Side-chain substitutions in a nanobody designed against a VapC toxin

The target was a type II toxin-antitoxin system VapC family toxin from Acidobacteriaceae: MRVLLDTQVVYIAAGLGGTELPKNVREVMQDPGTESCLSSASVMEIAIKNVLSEAHTRQAVLDLRVTIIPFEPRHAYRLFSLPPHHRDPFDRMLIATALAEDVPLASGDRVFRRYKGLQVLWR

The starting binder was a 117-residue nanobody, numbered sequentially rather than by an antibody scheme: QVQLVESGGGLVQAGDSLRLSCAASGRTSSISAMGWFRQAPGKERERVASILIFNGKTDYADSVKGRFTISRDNAKRTLYLQMNTLKPEDTAVYYCAAKLFSLKQYWGQGTQVTVSS

Backbone model:
């Protein structure tokens, strides 16, 4: 099973926001049959917004055992058909990736539930 | 794997100061946050203070603000809690905790602090 992680999962791992991941998200990520994925768009977001250093971002990627998925042209073209529920381009890139890959997206953002065909993992 | 060992607890009088130490060993590069918790007999464990490793941001429980200071020695992988103006209600077992980027959390064995009036 493959799961795409929202950038906020990395922030929670770094201790930001004072919140914990929901139990269902933690259990999915801890399951050895799960491939947890992070888009290169999320790495770009962290860098542009200057939220974490490169060293801490790399440590989080390593310790969360995530696979980096490159943001590819087919993900980008999927944006043309994406309803305009979000304004943040990074959120839209993640939604387009999850839909194109046909995988669940782990995110606490309730607006993500408005996208047809998108499975959102968050309790 | 991370191991945490607290020290510096003891018996003091109200108004005194005490400094707790927590030595971290093992995979300390994976630590994203550290903190101090305390548990009085018959009560739930409560957060006292915390510090984020990547930016040094601290946070405190209201009951200790202005009296306690959390700090970290970057070179020695040691967490400190300076406790000033101690009160009998500060009496508890104090625990060091570390949260890792993997989301795992480790606890020390605890050190007793007793404040007599």
């Amino acid at each position: 099973m493959r799961v795409l992680l929202d950038t906020q999962v990395v922030y929670i791992a770094a201790g930001l926001g004072g919140t914990e991941l929901p139990k269902n998200v933690r259990e999915v990520m801890q399951d050895p049959g799960t491939e947890s994925c992070l888009s290169s768009a999320s790495v770009m977001e962290i860098a542009i917004k200057n939220v974490l250093s490169e060293a801490h971002t790399r440590q989080a990627v390593l310790d969360l055992r995530v696979t980096i998925i490159p943001f590819e042209p087919r993900h980008a073209y999927r944006l043309f058909s994406l309803p305009p529920h979000h304004r943040d381009p990074f959120d839209r890139m993640l939604i387009a990736t999850a839909l194109a890959e046909d995988v669940p997206l782990a995110s606490g953002d309730r607006v993500f539930r408005r996208y047809k065909g998108l499975q959102v993992l968050w309790r | 794997q991370v191991q945490l060992v607290e020290s510096g607890g003891g018996l003091v009088q109200a108004g005194d100061s005490l400094r707790l130490s927590c030595a971290a060993s093992g995979r300390t590069s994976s630590i994203s946050a550290m903190g101090w918790f305390r548990q009085a007999p018959g009560k739930e464990r409560e957060r006292v203070a915390s510090i984020l490793i990547f930016n040094g941001k601290t946070d405190y429980a209201d009951s200790v603000k202005g009296r306690f200071t959390i700090s970290r020695d970057n070179a020695k992988r040691t967490l400190y809690l300076q406790m000033n103006t101690l009160k009998p209600e500060d009496t508890a077992v104090y625990y060091c905790a570390a949260k890792l980027f993997s989301l795992k959390q480790y606890w020390g064995q605890g050190t007793q602090v007793t404040v007599s009036s």

The site comprised helical target residues (Val9, Ile12, Ala13, Ala14, His56, Gln59, Ala60, Asp63, Leu64) and loop residues (Gly15, Leu16, Leu21, Leu52), forming a largely nonpolar surface with a few polar groups. All structures and effects on binding were computed predictions rather than measurements. In each round, substitutions were made in the best design so far.

1. Lys99→Arg replaced a CDR3 lysine that hydrogen-bonded to the backbone of target Ile12. In this variant, predicted recognition improved, and the substitution was kept. Arginine offers more hydrogen-bond donors, but here it only grazed target Ile12 and Ala13, so the contacts did not explain the gain.

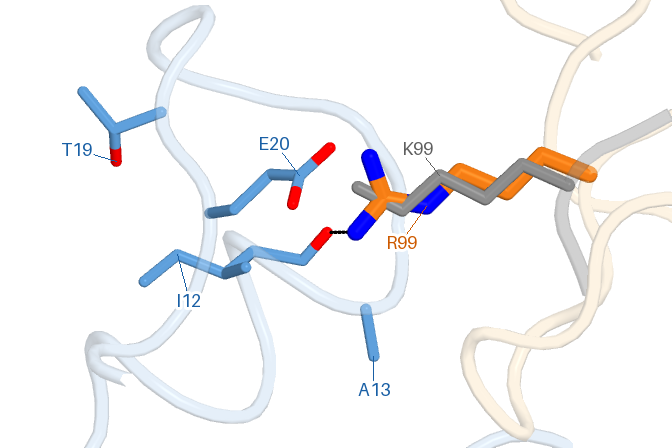
Lys99→Arg beside target Ile12 and Ala13, with the old side chain gray, the new one orange and target residues blue. Here and below, any dashes link polar atoms that lie close in one sampled model; the text goes by what most predictions agree on, which may be fewer bonds.

2. Leu103→Phe altered a CDR3 residue lying against target Ile12, Ala13, Leu21, Arg26 and Leu64. Given this change, binding was expected to diminish, and leucine stayed. The ring kept all those partners except Arg26, while binder Phe101 gained target Ala13. The rigid ring may have fitted less well in this version of the interface.

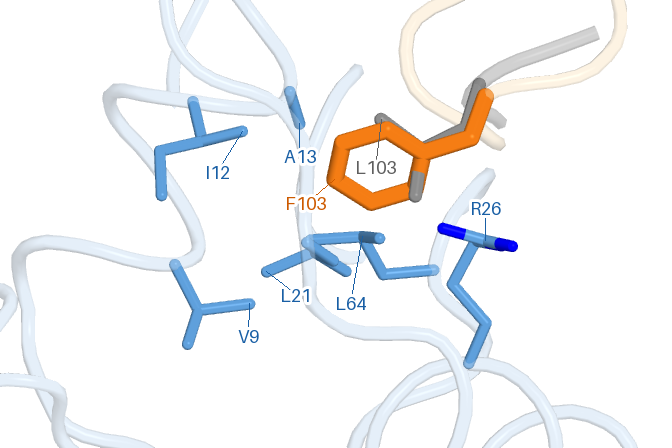
Leu103→Phe among target Ile12, Leu21, Arg26 and Leu64.

3. Ser32→Ala replaced a CDR1 serine that hydrogen-bonded to the target's Ala13 backbone and touched Ala14. When introduced, it impaired predicted binding and was set aside. No reliable pose emerged, possibly because this design depended on the serine hydroxyl for positioning.

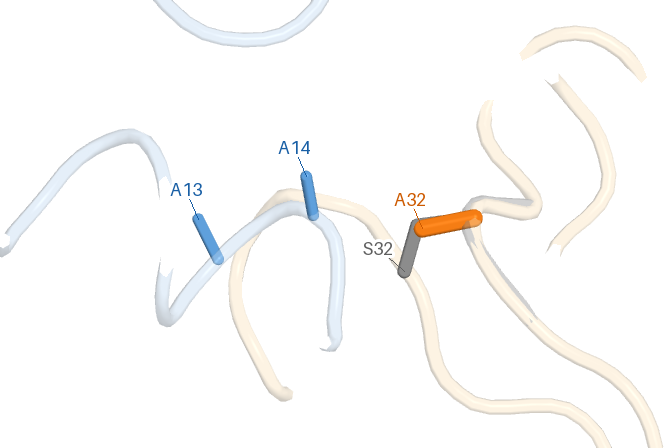
Ser32→Ala, overlaid on the earlier pose, near target Ala13 and Ala14.

4. Leu52→Ile, Phe101→Tyr and Leu103→Phe were combined. Binder Leu52 in CDR2 had touched target Gly15, Phe101 had spanned target Ala14, His56, Gln59, Ala60 and Asp63, and Leu103 had covered the patch around target Leu21. Introducing them increased predicted affinity, and all were kept. Ile52 added target Leu16, Tyr101 exchanged His56 for Ala13, Phe103 again lacked Arg26, and binder Ser102 eased away from Asp63. Since Phe103 alone had been unfavorable, its companions probably offset or accommodated it.

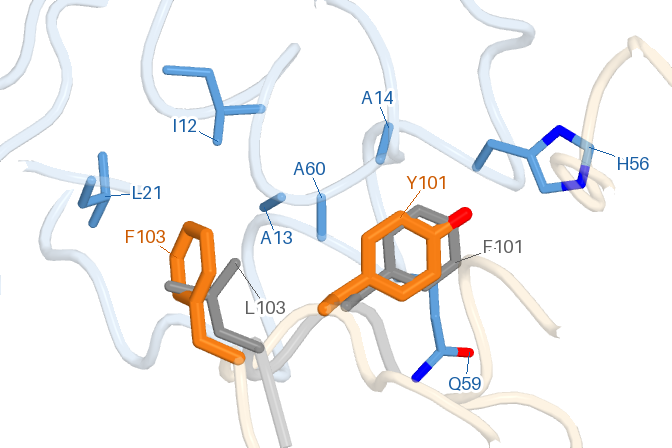
Phe101→Tyr and Leu103→Phe near target Ala13, Leu21, His56 and Gln59.

5. Ser32→Ala, removing the hydrogen bond to target Ala13, was paired with Phe54→Ala, removing a CDR2 ring that contacted target Ala14, Leu16, Leu52 and His56. In this variant, modelled recognition improved, and both were retained. Ala32 touched only target Ala14, and Ala54 only His56. The reduced contact did not explain the gain, but the contrast with round 3 suggested that Ala32 was tolerated only in certain surroundings.

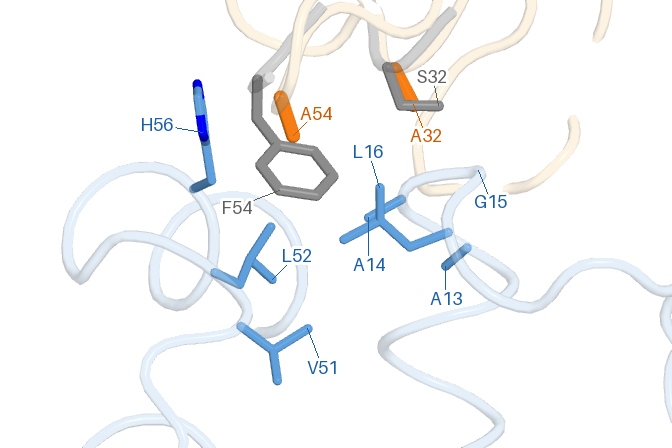
Phe54→Ala and Ser32→Ala near target Ala14, Leu16 and His56.

6. Ala54→Trp enlarged the residue beside target His56, while Phe103→Asn replaced the ring against target Ile12, Ala13, Leu21 and Leu64. Given this pair, much weaker binding was expected, and neither was kept. The binder could not be placed with confidence. Tryptophan may have crowded CDR2, or a polar amide may have suited the nonpolar patch poorly.

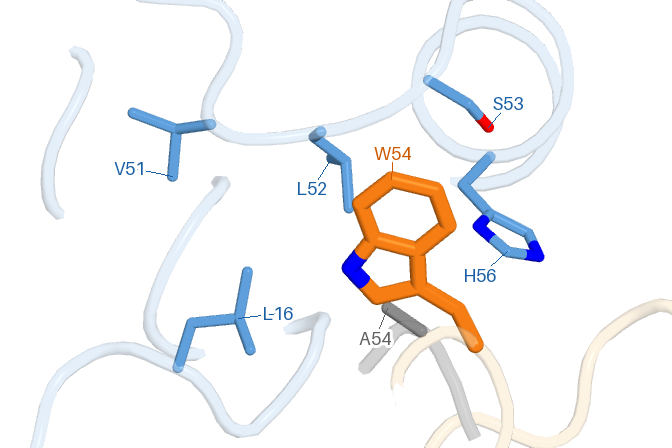
Ala54→Trp, overlaid on the earlier pose, near target Leu16, Leu52 and His56.

7. Ile52→Tyr changed the residue touching target Gly15, and Arg99→Asn replaced an arginine that by now hydrogen-bonded to the target backbone at Ile12 and Ala13. Together they severely impaired predicted binding and were discarded. The pose was uncertain, but asparagine was plausibly too short to reach the backbone, or tyrosine too bulky beside Gly15.

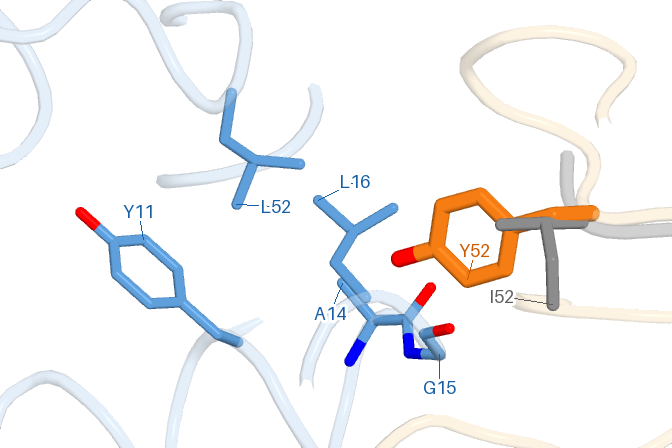
Ile52→Tyr, overlaid on the earlier pose, near target Gly15 and Leu16.

8. Ala32→Tyr, Ile52→Gln and Tyr101→Lys altered residues contacting, respectively, target Ala14, Gly15 and the surface formed by Ala13, Ala14, Gln59, Ala60 and Asp63. Introducing them greatly decreased predicted affinity, and none was retained. No dependable complex was obtained. Added bulk at 32, polarity at 52 or loss of the ring at 101 could each have disrupted close packing.

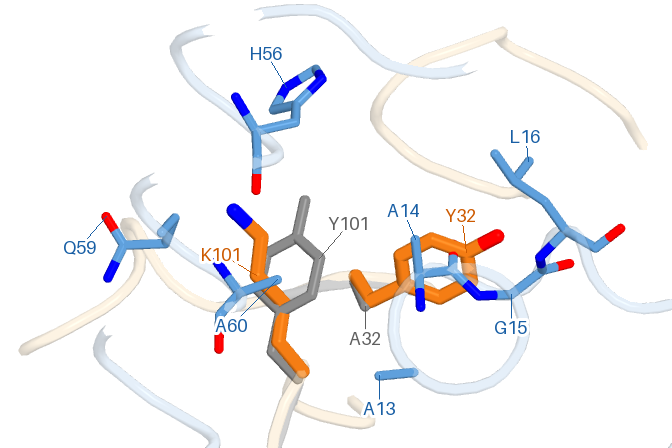
Tyr101→Lys and Ala32→Tyr, overlaid on the earlier pose, near target Ala14, Gln59 and Ala60.

9. Ser30→Asp replaced a CDR1 serine hydrogen-bonded to target Asp63, while Tyr101→Trp and Phe103→Ile changed the rings over target Ala60 and Leu64. In this variant, predicted recognition was far poorer than in the best design so far, which stood. Its placement was unresolved. Repulsion between binder Asp30 and target Asp63 was one possible cause, and the reshaped CDR3 another.

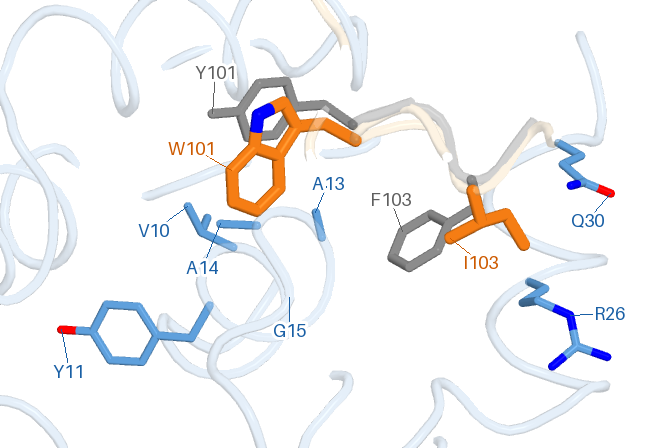
Tyr101→Trp and Phe103→Ile, overlaid on the earlier pose, with target Ala13, Ala14 and Arg26.

10. Arg99→Thr replaced the hydrogen-bond donor to target Ile12 and Ala13, and Leu100→Val shortened a CDR3 neighbor that just brushed Ala13. Given both, binding was expected to fall sharply, and they were dropped. No trustworthy pose resulted. Threonine probably lacked arginine's reach, although valine could have contributed.

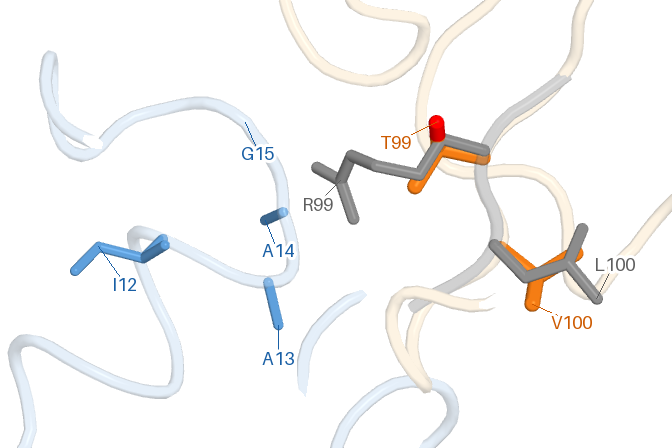
Arg99→Thr and Leu100→Val, overlaid on the earlier pose, near target Ile12 and Ala13.

11. Phe103→Val alone shrank the side chain against target Ile12, Ala13, Leu21 and Leu64. When introduced, it strongly impaired modelled binding, so phenylalanine stayed. Valine reached only Ala13, binder Ser29 lost a hydrogen bond to target Gln59, and Tyr101 lost target Ala13. A new salt bridge from binder Arg99 to target Glu20 apparently could not compensate for the uncovered hydrophobic patch.

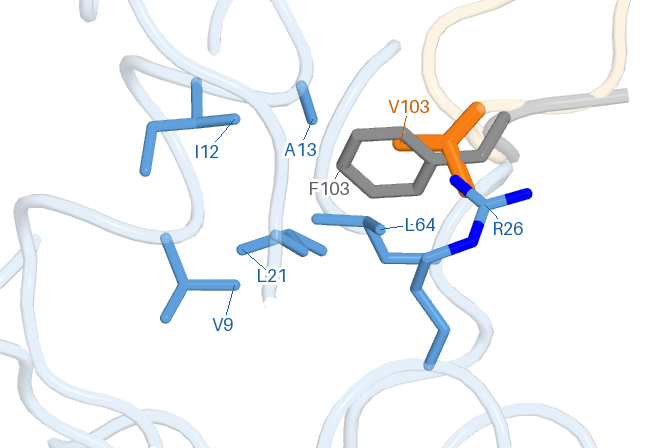
Phe103→Val among target Ile12, Ala13, Leu21 and Leu64.

12. Ser30→Asp, Tyr101→His and Phe103→Thr changed the serine bonded to target Asp63 and both rings touching target Ala13. Introducing them greatly reduced computed affinity, and all were discarded. The binding geometry was unclear. Charge repulsion near Asp63, or smaller and more polar CDR3 side chains, might have been responsible.

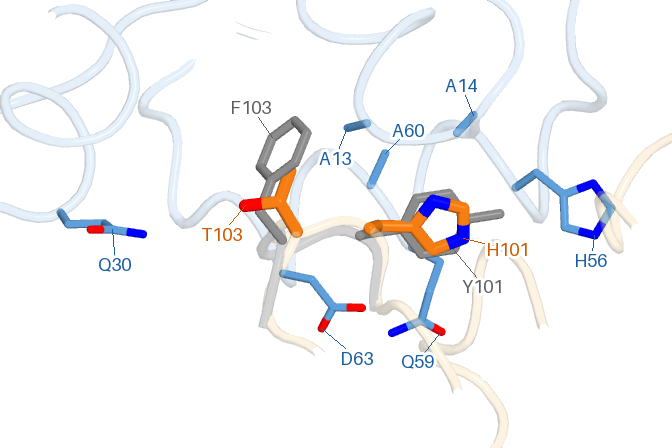
Tyr101→His and Phe103→Thr, overlaid on the earlier pose, near target Ala13, Ala60 and Asp63.

13. Tyr101→Phe removed the hydroxyl from the ring against target Ala13, Ala14, Gln59, Ala60 and Asp63. In this variant, predicted recognition roughly equalled that of the best design so far, and tyrosine remained. Phenylalanine traded target Ala13 for His56, and binder Ala54 gained target Leu16. The ring therefore seemed to matter more than its hydroxyl.

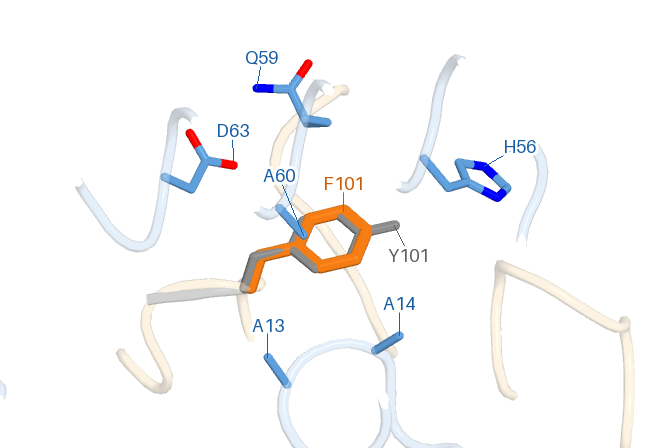
Tyr101→Phe near target Ala13, His56, Gln59 and Asp63.

14. Ser29→Ile replaced the CDR1 serine hydrogen-bonded to target Gln59, and Phe103→Ile the ring on the patch around target Leu21. Given these substitutions, greatly diminished binding was expected, and neither was adopted. Ile29 merely rested against Gln59, while Ile103 met target Ala13, Leu21 and Arg26 but missed Ile12 and Leu64. Binder Arg99 formed a salt bridge with target Glu20, Ser102 regained Asp63, and Tyr101 lost Ala13. The resemblance to round 11 suggested that β-branched side chains covered the patch poorly, though the lost hydrogen bond may also have mattered.

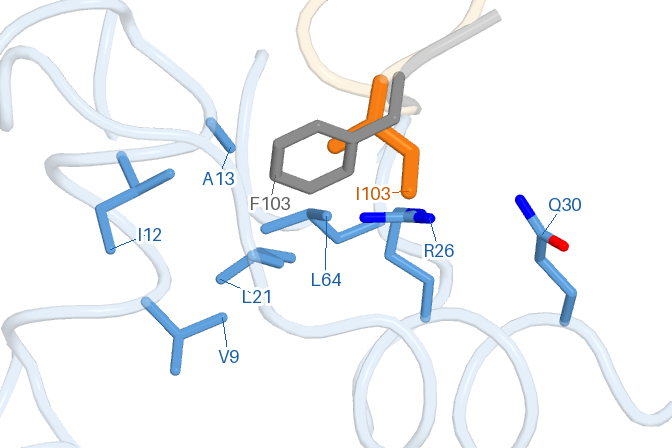
Phe103→Ile among target Ile12, Leu21, Arg26 and Leu64.

15. Ser30→Thr, Ala54→Pro and Ser102→Thr altered residues that respectively hydrogen-bonded to target Asp63, contacted His56 and skimmed Asp63. Together they severely impaired predicted binding and were dropped. The complex was too uncertain to interpret. Proline may have distorted CDR2, or the added methyl groups may have crowded Asp63.

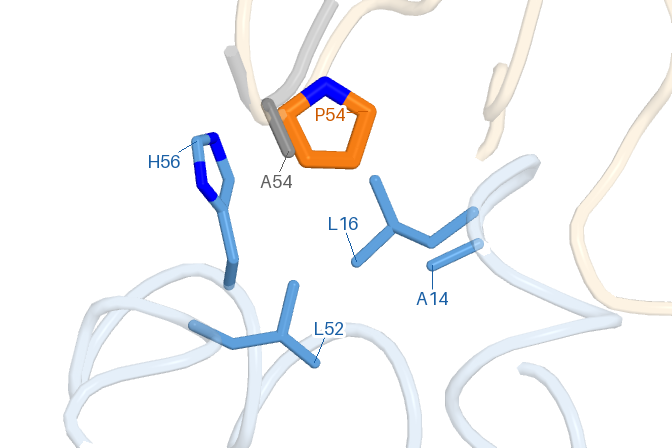
Ala54→Pro near target Leu16, Leu52 and His56.

16. Ser30→Gln and Arg99→Ser changed the hydrogen-bond partners of target Asp63 and of the target backbone at Ile12 and Ala13. Introducing them sharply decreased predicted affinity, and neither was kept. No convincing arrangement was found. Serine, like asparagine and threonine, was probably too short at 99, although none of these was tested alone.

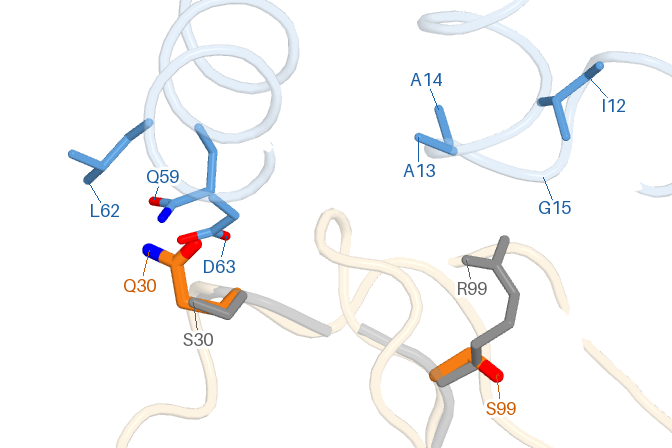
Arg99→Ser and Ser30→Gln, overlaid on the earlier pose, near target Ile12, Ala13 and Asp63.

The best design overall came from round 5: QVQLVESGGGLVQAGDSLRLSCAASGRTSSIAAMGWFRQAPGKERERVASIIIANGKTDYADSVKGRFTISRDNAKRTLYLQMNTLKPEDTAVYYCAARLYSFKQYWGQGTQVTVSS

It carried Ser32→Ala, Leu52→Ile, Phe54→Ala, Lys99→Arg, Phe101→Tyr and Leu103→Phe. Its predicted binding was far better than that of the starting nanobody, and its interface was modelled with moderate confidence.

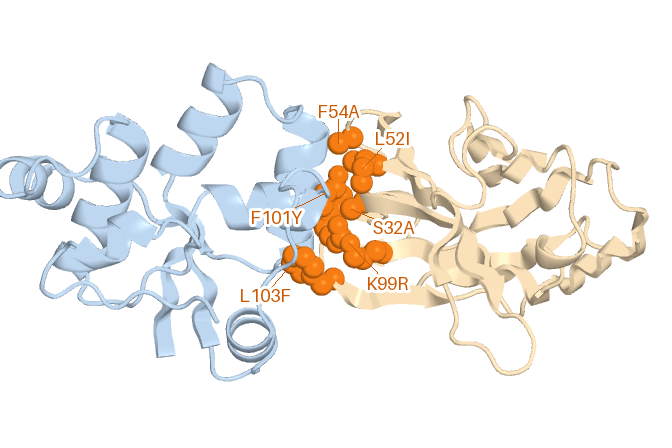
The final complex, with the target pale blue, the binder pale orange and substituted side chains as orange spheres.

Overall, the predictions favored an interface carried by CDR3. Arginine at binder position 99 reached the target backbone at Ile12 and Ala13, and either tyrosine or phenylalanine at 101 spanned target Ala14, Gln59, Ala60 and Asp63. Position 103 called for a large hydrophobic residue covering target Ile12, Ala13, Leu21 and Leu64. Phenylalanine served in the final design, although leucine fared better in their only direct comparison.

Around this core, the favored design kept Arg27 in a salt bridge with target Asp63, and Ser29 and Ser30 hydrogen-bonded to target Gln59 and Asp63. Isoleucine at 52 and alanines at 32 and 54 were supported only in combination. The clearest feature to avoid was valine at 103. Combined substitutions also argued, less directly, against isoleucine or polar residues there, short side chains at 99, and a negative charge facing target Asp63.